Nanobody substitutions against a sigma factor-like DNA-binding protein

The target was a sigma factor-like helix-turn-helix DNA-binding protein from Candidatus Binatus sp., or possibly one domain of it.

Target sequence: MKRQLNARKSTLPDVNHREDEARQLLAALPSQEQRIVRMRFGIDSEDYAVKEVARVLGISEAEVRTVEDKFLGRFRQTGPT

Starting nanobody, numbered sequentially along the chain: QVQLVESGGGLVRPGGSLRLSCAASGSISIILYMGWYRQAPGKQRELVARILLFGNTNYADSVKGRFTISRDNAKNAVYLQMNSLKPEDTAVYYCNALIYGPGTQDYWGQGTQVTVSS

All structures and outcomes came from computational prediction, and nothing was measured in a lab.

The first candidate, G55N/N56M, ranked lower than the starting design. In the binder's CDR2, Gly55 had grazed target Glu19, and Asn56 had hydrogen-bonded to the backbone of target Phe41 and Gly42. Methionine cannot replace those bonds, which may have mattered, but no reliable pose emerged and the two effects could not be separated.

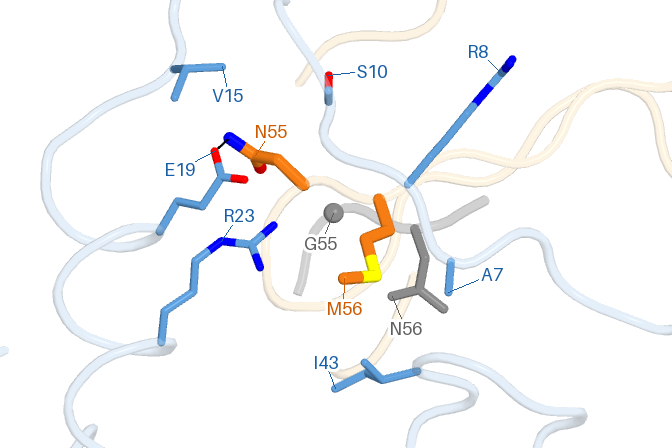
G55N/N56M near target Glu19, Arg23 and Ile43, with old side chains gray, new ones orange and target residues blue. Here and below, any dashes link polar atoms that lie close in one sampled model; the text goes by what most predictions agree on, which may be fewer bonds.

Predicted affinity decreased with F54Y. The binder's Phe54, in CDR2, had nestled among target Ala22, Arg23, Phe41, Ile43 and Phe71. An added hydroxyl may be costly to bury in such a largely nonpolar site, although the tyrosine could not be placed with confidence.

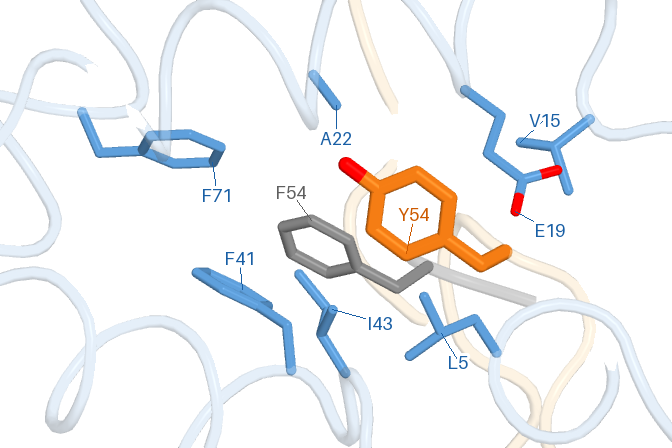
F54Y with target Ala22, Phe41, Ile43 and Phe71.

L52Q/L98Y was computed to be unfavorable. Leu52 in CDR2 had rested against target Phe41 and Asp47, while Leu98 in CDR3 had no consistent partner. Either a polar amide beside the target's aromatic ring or the bulk of tyrosine could have been responsible, and the modelled complex was too uncertain to say which.

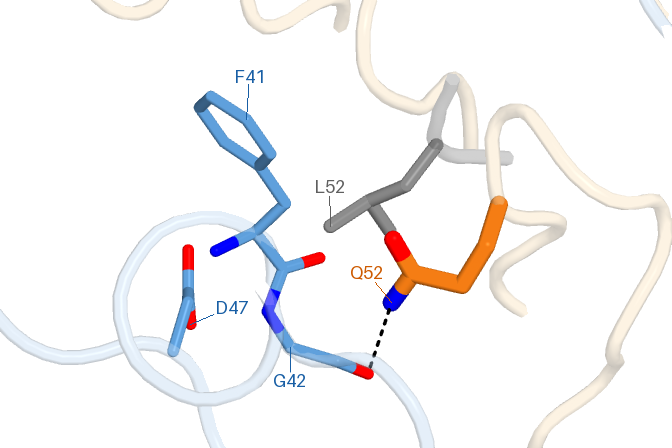
L52Q beside target Phe41, Gly42 and Asp47.

With I30L/F54L, predicted binding was weaker. Ile30 in CDR1 had leaned on target Phe75 and Arg76, and binder Phe54 had filled the site around target Ile43. Both substitutions kept nonpolar character, suggesting a problem of shape, but there was no dependable pose to confirm it.

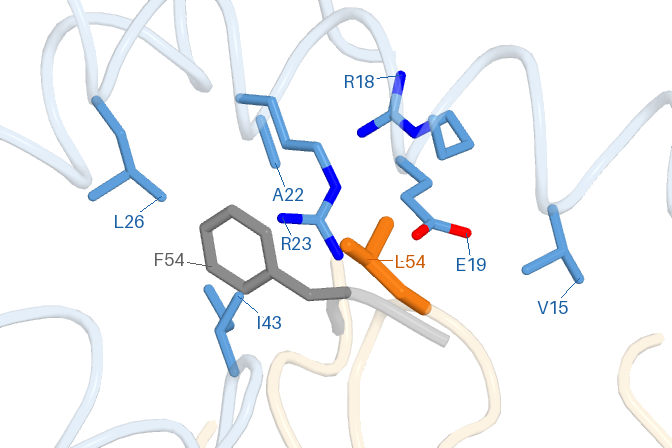
F54L among target Ala22, Arg23, Leu26 and Ile43.

G55E also ranked lower, leaving the starting design as the incumbent. Binder Gly55 had lain just within reach of target Glu19, and the variant's placement was uncertain. Charge repulsion was possible, but a need for glycine's small size or flexibility would also fit the earlier candidate containing G55N.

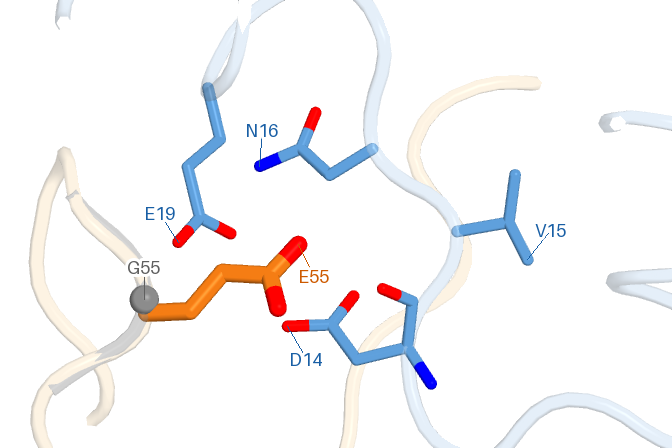
G55E laid onto the earlier design's pose, near target Asp14, Asn16 and Glu19.

S29Y/Y33R increased predicted affinity and became the incumbent. In CDR1, Ser29 had only brushed target Arg76, whereas Tyr29 lay against target Phe75, Arg76 and Pro80 and hydrogen-bonded through its backbone to target Arg18. Binder Tyr33 had lacked a stable contact, but Arg33 formed a salt bridge with target Asp47. The pose shifted, and binder Asn58 lost its hydrogen bond to that aspartate. Both the broad ring and the complementary charge plausibly helped, and neither could be credited alone.

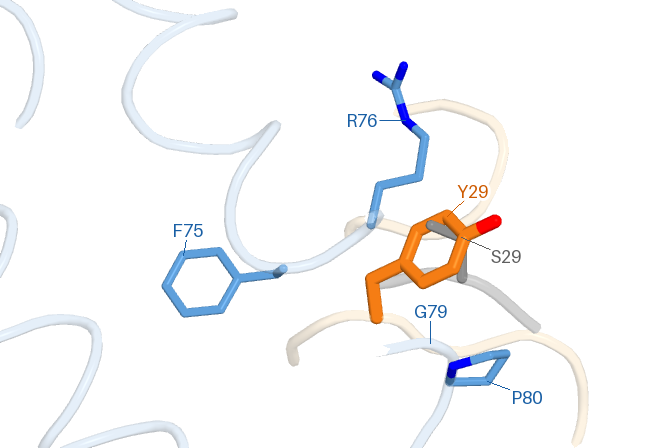
S29Y with target Phe75, Arg76, Gly79 and Pro80.

Predicted binding was stronger again with T104L, which was carried forward. Thr104 in CDR3 had scarcely reached target Leu72, while leucine fitted against target Phe41, Glu68 and Leu72. The larger nonpolar side chain probably covered more of this hydrophobic patch, outweighing the loss of a hydrogen bond from the backbone of binder Phe54 to target Arg23.

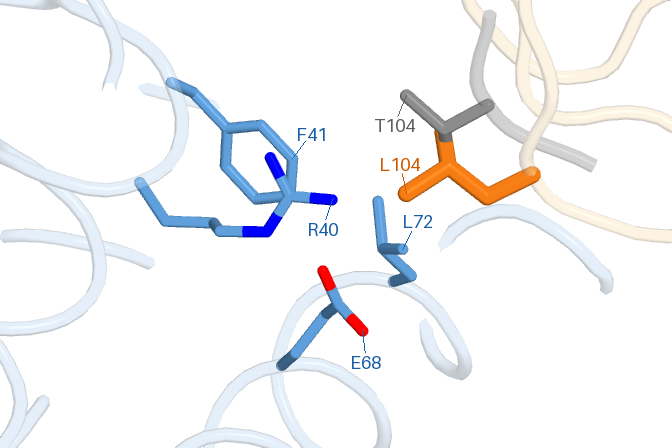
T104L with target Arg40, Phe41, Glu68 and Leu72.

F54L alone ranked about level with the incumbent and was not kept. In this pose, binder Phe54 had contacted target Glu19, Ala22, Arg23, Leu26 and Ile43, of which leucine retained Arg23 and Ile43. Binder Arg50 gained a hydrogen bond to the backbone of target Ser45, while binder Leu98 lost a contact it had acquired with target Phe41. The ring thus appeared dispensable in this background.

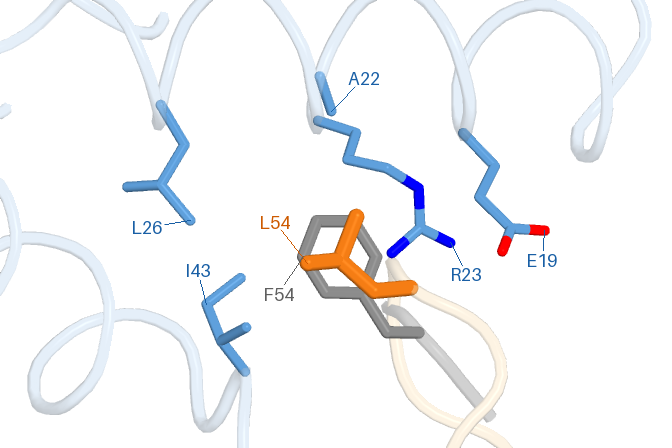
F54L near target Glu19, Ala22, Arg23, Leu26 and Ile43.

The candidate F54K/L104K was expected to be a far weaker binder. It put lysines where binder Phe54 had met target Leu26 and Ile43 and where binder Leu104 had covered target Phe41 and Leu72. No credible pose was found. Burying charge at either nonpolar patch was a likely penalty.

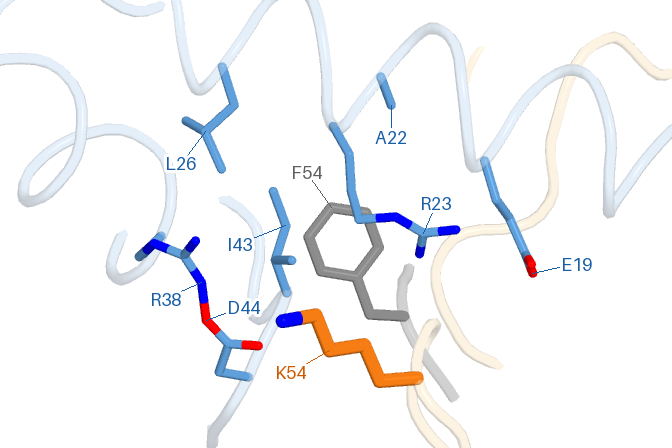
F54K with target Glu19, Arg23, Leu26 and Ile43.

Predicted affinity fell sharply with L32K/F54I. Leu32 in CDR1 had sat against target Phe41 and Leu72, an unpromising place for a charge, while branched isoleucine may have fitted poorly where binder Phe54 had met target Ala22 and Ile43. The complex was not confidently modelled, and each substitution's share remained unknown.

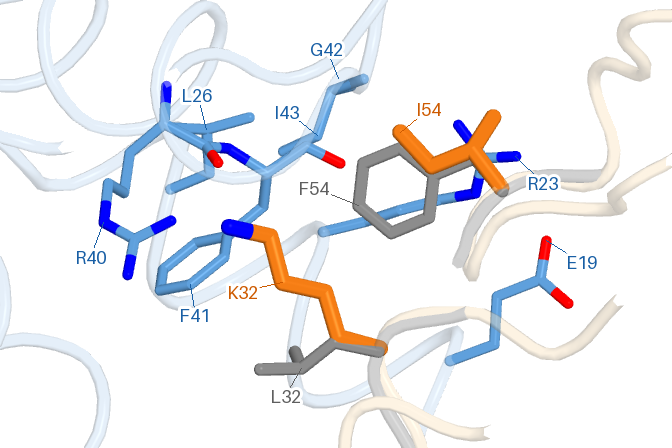
L32K/F54I laid onto the earlier design's pose, with target Arg23, Leu26, Phe41 and Ile43.

I30L left predicted binding essentially unchanged and was not adopted. Leucine kept binder Ile30's contact with target Phe75 but not that with Arg18. The backbone of binder Phe54 regained its hydrogen bond to target Arg23, and binder Leu98 parted from target Phe41. I30L and F54L were therefore each tolerated here, so their earlier joint decline may have reflected the combination or the older background.

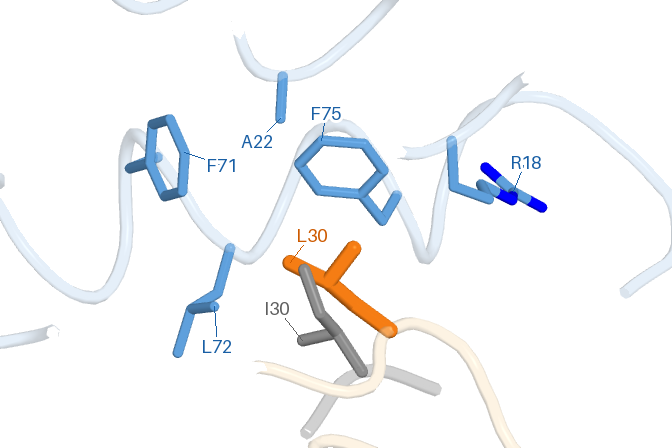
I30L beside target Arg18, Phe71, Leu72 and Phe75.

I28M made no appreciable difference to the ranking, and the incumbent stayed. Neither isoleucine nor methionine at this CDR1 position touched the target consistently, which probably explained the indifference.

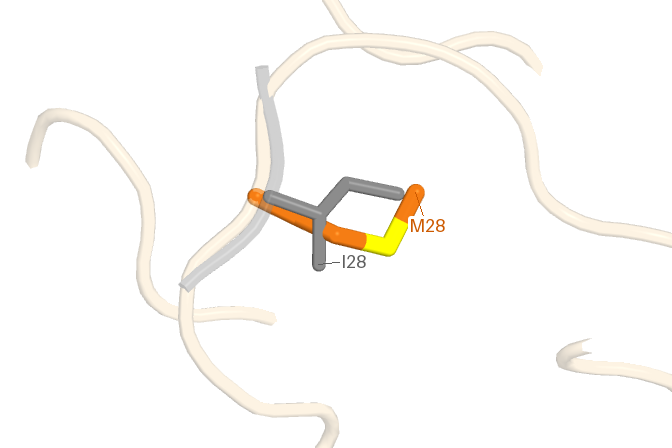
I28M, with no target residue close enough to be drawn.

F54W/L98A was computed to be strongly unfavorable. Tryptophan may have been too large for the site that binder Phe54 occupied between target Ala22, Leu26 and Ile43, and alanine may have been too short to replace binder Leu98 against target Phe41. Without a trustworthy pose, both explanations stayed open.

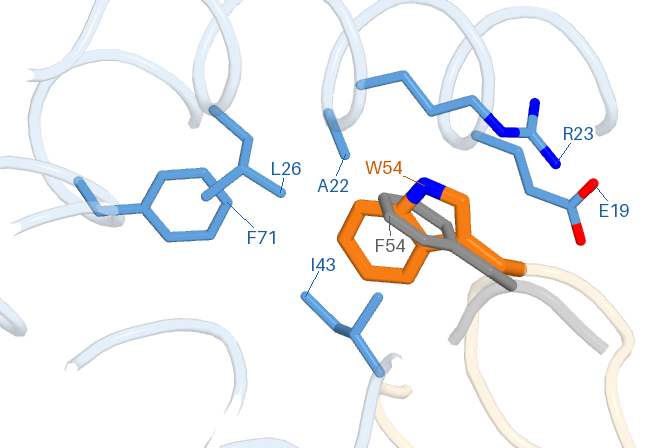
F54W among target Ala22, Arg23, Leu26, Ile43 and Phe71.

R33N/L104S ranked far lower than the incumbent. It removed both the charge that binder Arg33 had offered target Asp47 and the nonpolar bulk that binder Leu104 had set against target Phe41, Glu68 and Leu72. Either loss could have accounted for the decline, and the new contacts could not be assigned.

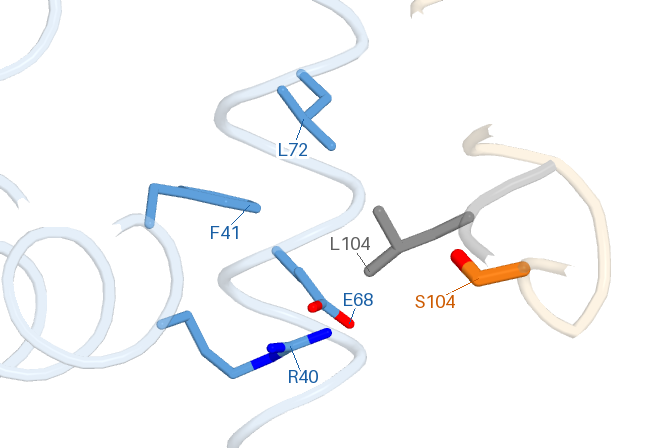
L104S near target Arg40, Phe41, Glu68 and Leu72.

Predicted binding weakened with L98T. Binder Leu98 had touched target Phe41, whereas threonine made no lasting contact with the target. Being shorter and branched close to the backbone, it probably could not reach the ring.

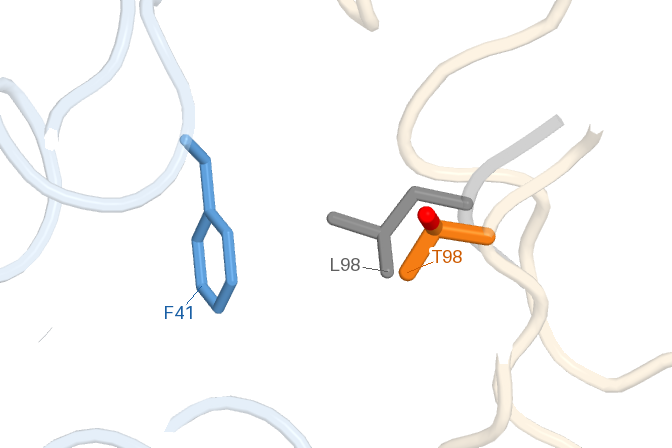
L98T beside target Phe41.

Y29W was computed to be roughly neutral and was not retained. Like binder Tyr29, tryptophan lay against target Phe75 and Arg76 and bonded through its backbone to Arg18, and it also reached Gln77. Binder Leu52 gained contact with target Ser45 and the binder's Phe54 backbone bonded to target Arg23, but binder Leu98 lost target Phe41. Tyrosine apparently already supplied enough aromatic surface.

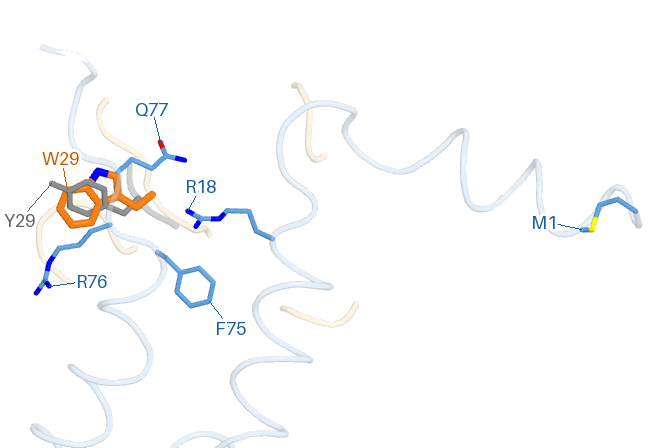
Y29W with target Arg18, Phe75, Arg76 and Gln77.

R33E caused a large decrease in predicted affinity. Binder Arg33 had formed a salt bridge with target Asp47, and the glutamate variant had no well-defined pose. Reversing the charge likely turned attraction into repulsion. This isolated the sensitivity of the position, though not arginine's share of the earlier S29Y/Y33R gain.

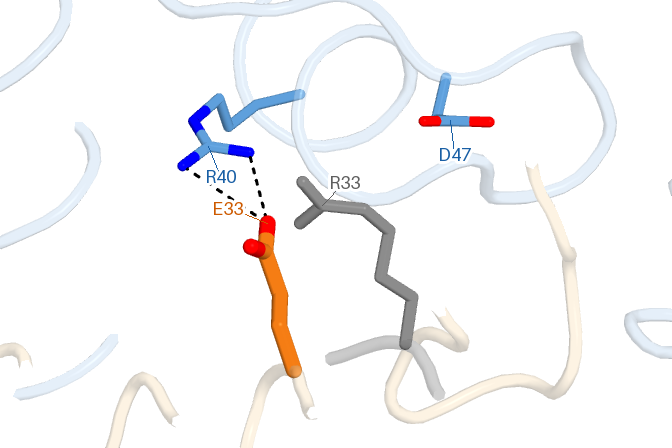
R33E near target Arg40 and Asp47.

The L98I candidate was expected to be a weaker binder. Isoleucine did not maintain binder Leu98's contact with target Phe41, and binder Leu104 also lost touch with target Leu72. Isoleucine is about as nonpolar as leucine but branches like threonine, so the two results suggested that shape mattered here.

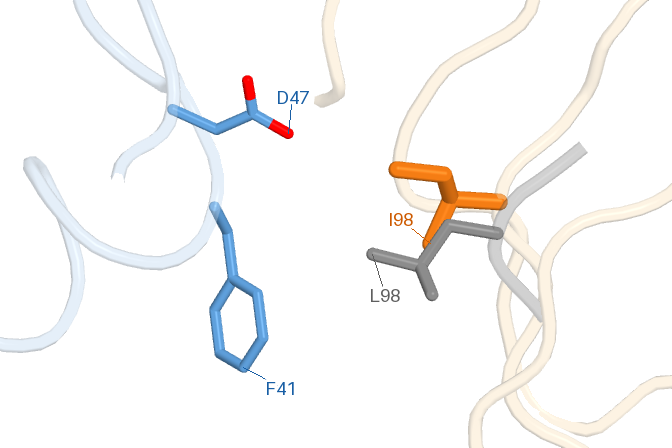
L98I with target Phe41 and Asp47.

N56R ranked higher and became the incumbent. Asn56 in CDR2 had by then been hydrogen-bonded to the backbone of target Ile43. Arginine instead lay along target Ser45, bonded to its backbone and formed a salt bridge with target Glu46, so its length and charge seemed to suit this acidic loop. Elsewhere, the backbone of binder Ile28 gained a hydrogen bond to target Thr81, and binder Phe54 lost contact with target Leu26.

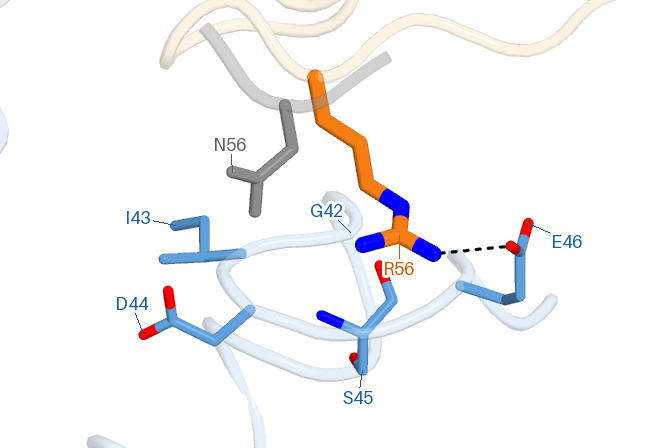
N56R beside target Ile43, Asp44, Ser45 and Glu46.

The best design overall carried S29Y/Y33R/N56R/T104L. It ranked far higher than the start, and its interface was predicted with moderate confidence.

Final sequence: QVQLVESGGGLVRPGGSLRLSCAASGSIYIILRMGWYRQAPGKQRELVARILLFGRTNYADSVKGRFTISRDNAKNAVYLQMNSLKPEDTAVYYCNALIYGPGLQDYWGQGTQVTVSS

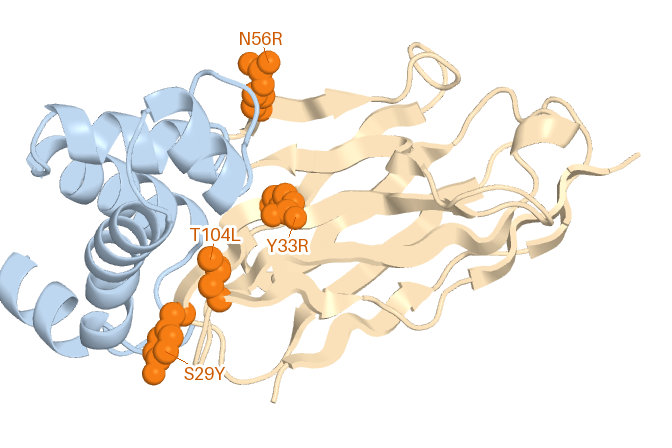
The whole final complex, with the target pale blue, the binder pale orange and side chains that differ from the start as orange spheres.

Against this target, the predictions favored nonpolar cover for target Phe41 and Leu72, supplied by binder Leu32, Leu98, Tyr100 and Leu104. They also favored an aromatic side chain at binder position 29 against target Phe75 and Arg76, with tyrosine and tryptophan about equal, and accepted isoleucine or leucine at position 30. Binder position 54 could be phenylalanine or, in the improved background, leucine, facing target Arg23 and Ile43.

Near the target's acidic loop, the predictions favored positive charge. In the final model, binder Arg56 paired with target Glu46, and binder Arg50 with target Glu46 and Asp47. Binder Arg33 also appeared worth keeping, although its earlier salt bridge was not among the final contacts.

The changes most clearly disfavored by the predictions were glutamate at binder position 33 or 55, threonine or isoleucine at 98 and, in the starting background, tyrosine at 54. Lysine at 32, 54 or 104, serine at 104, and tryptophan or isoleucine at 54 also looked risky, but were tested only alongside another substitution.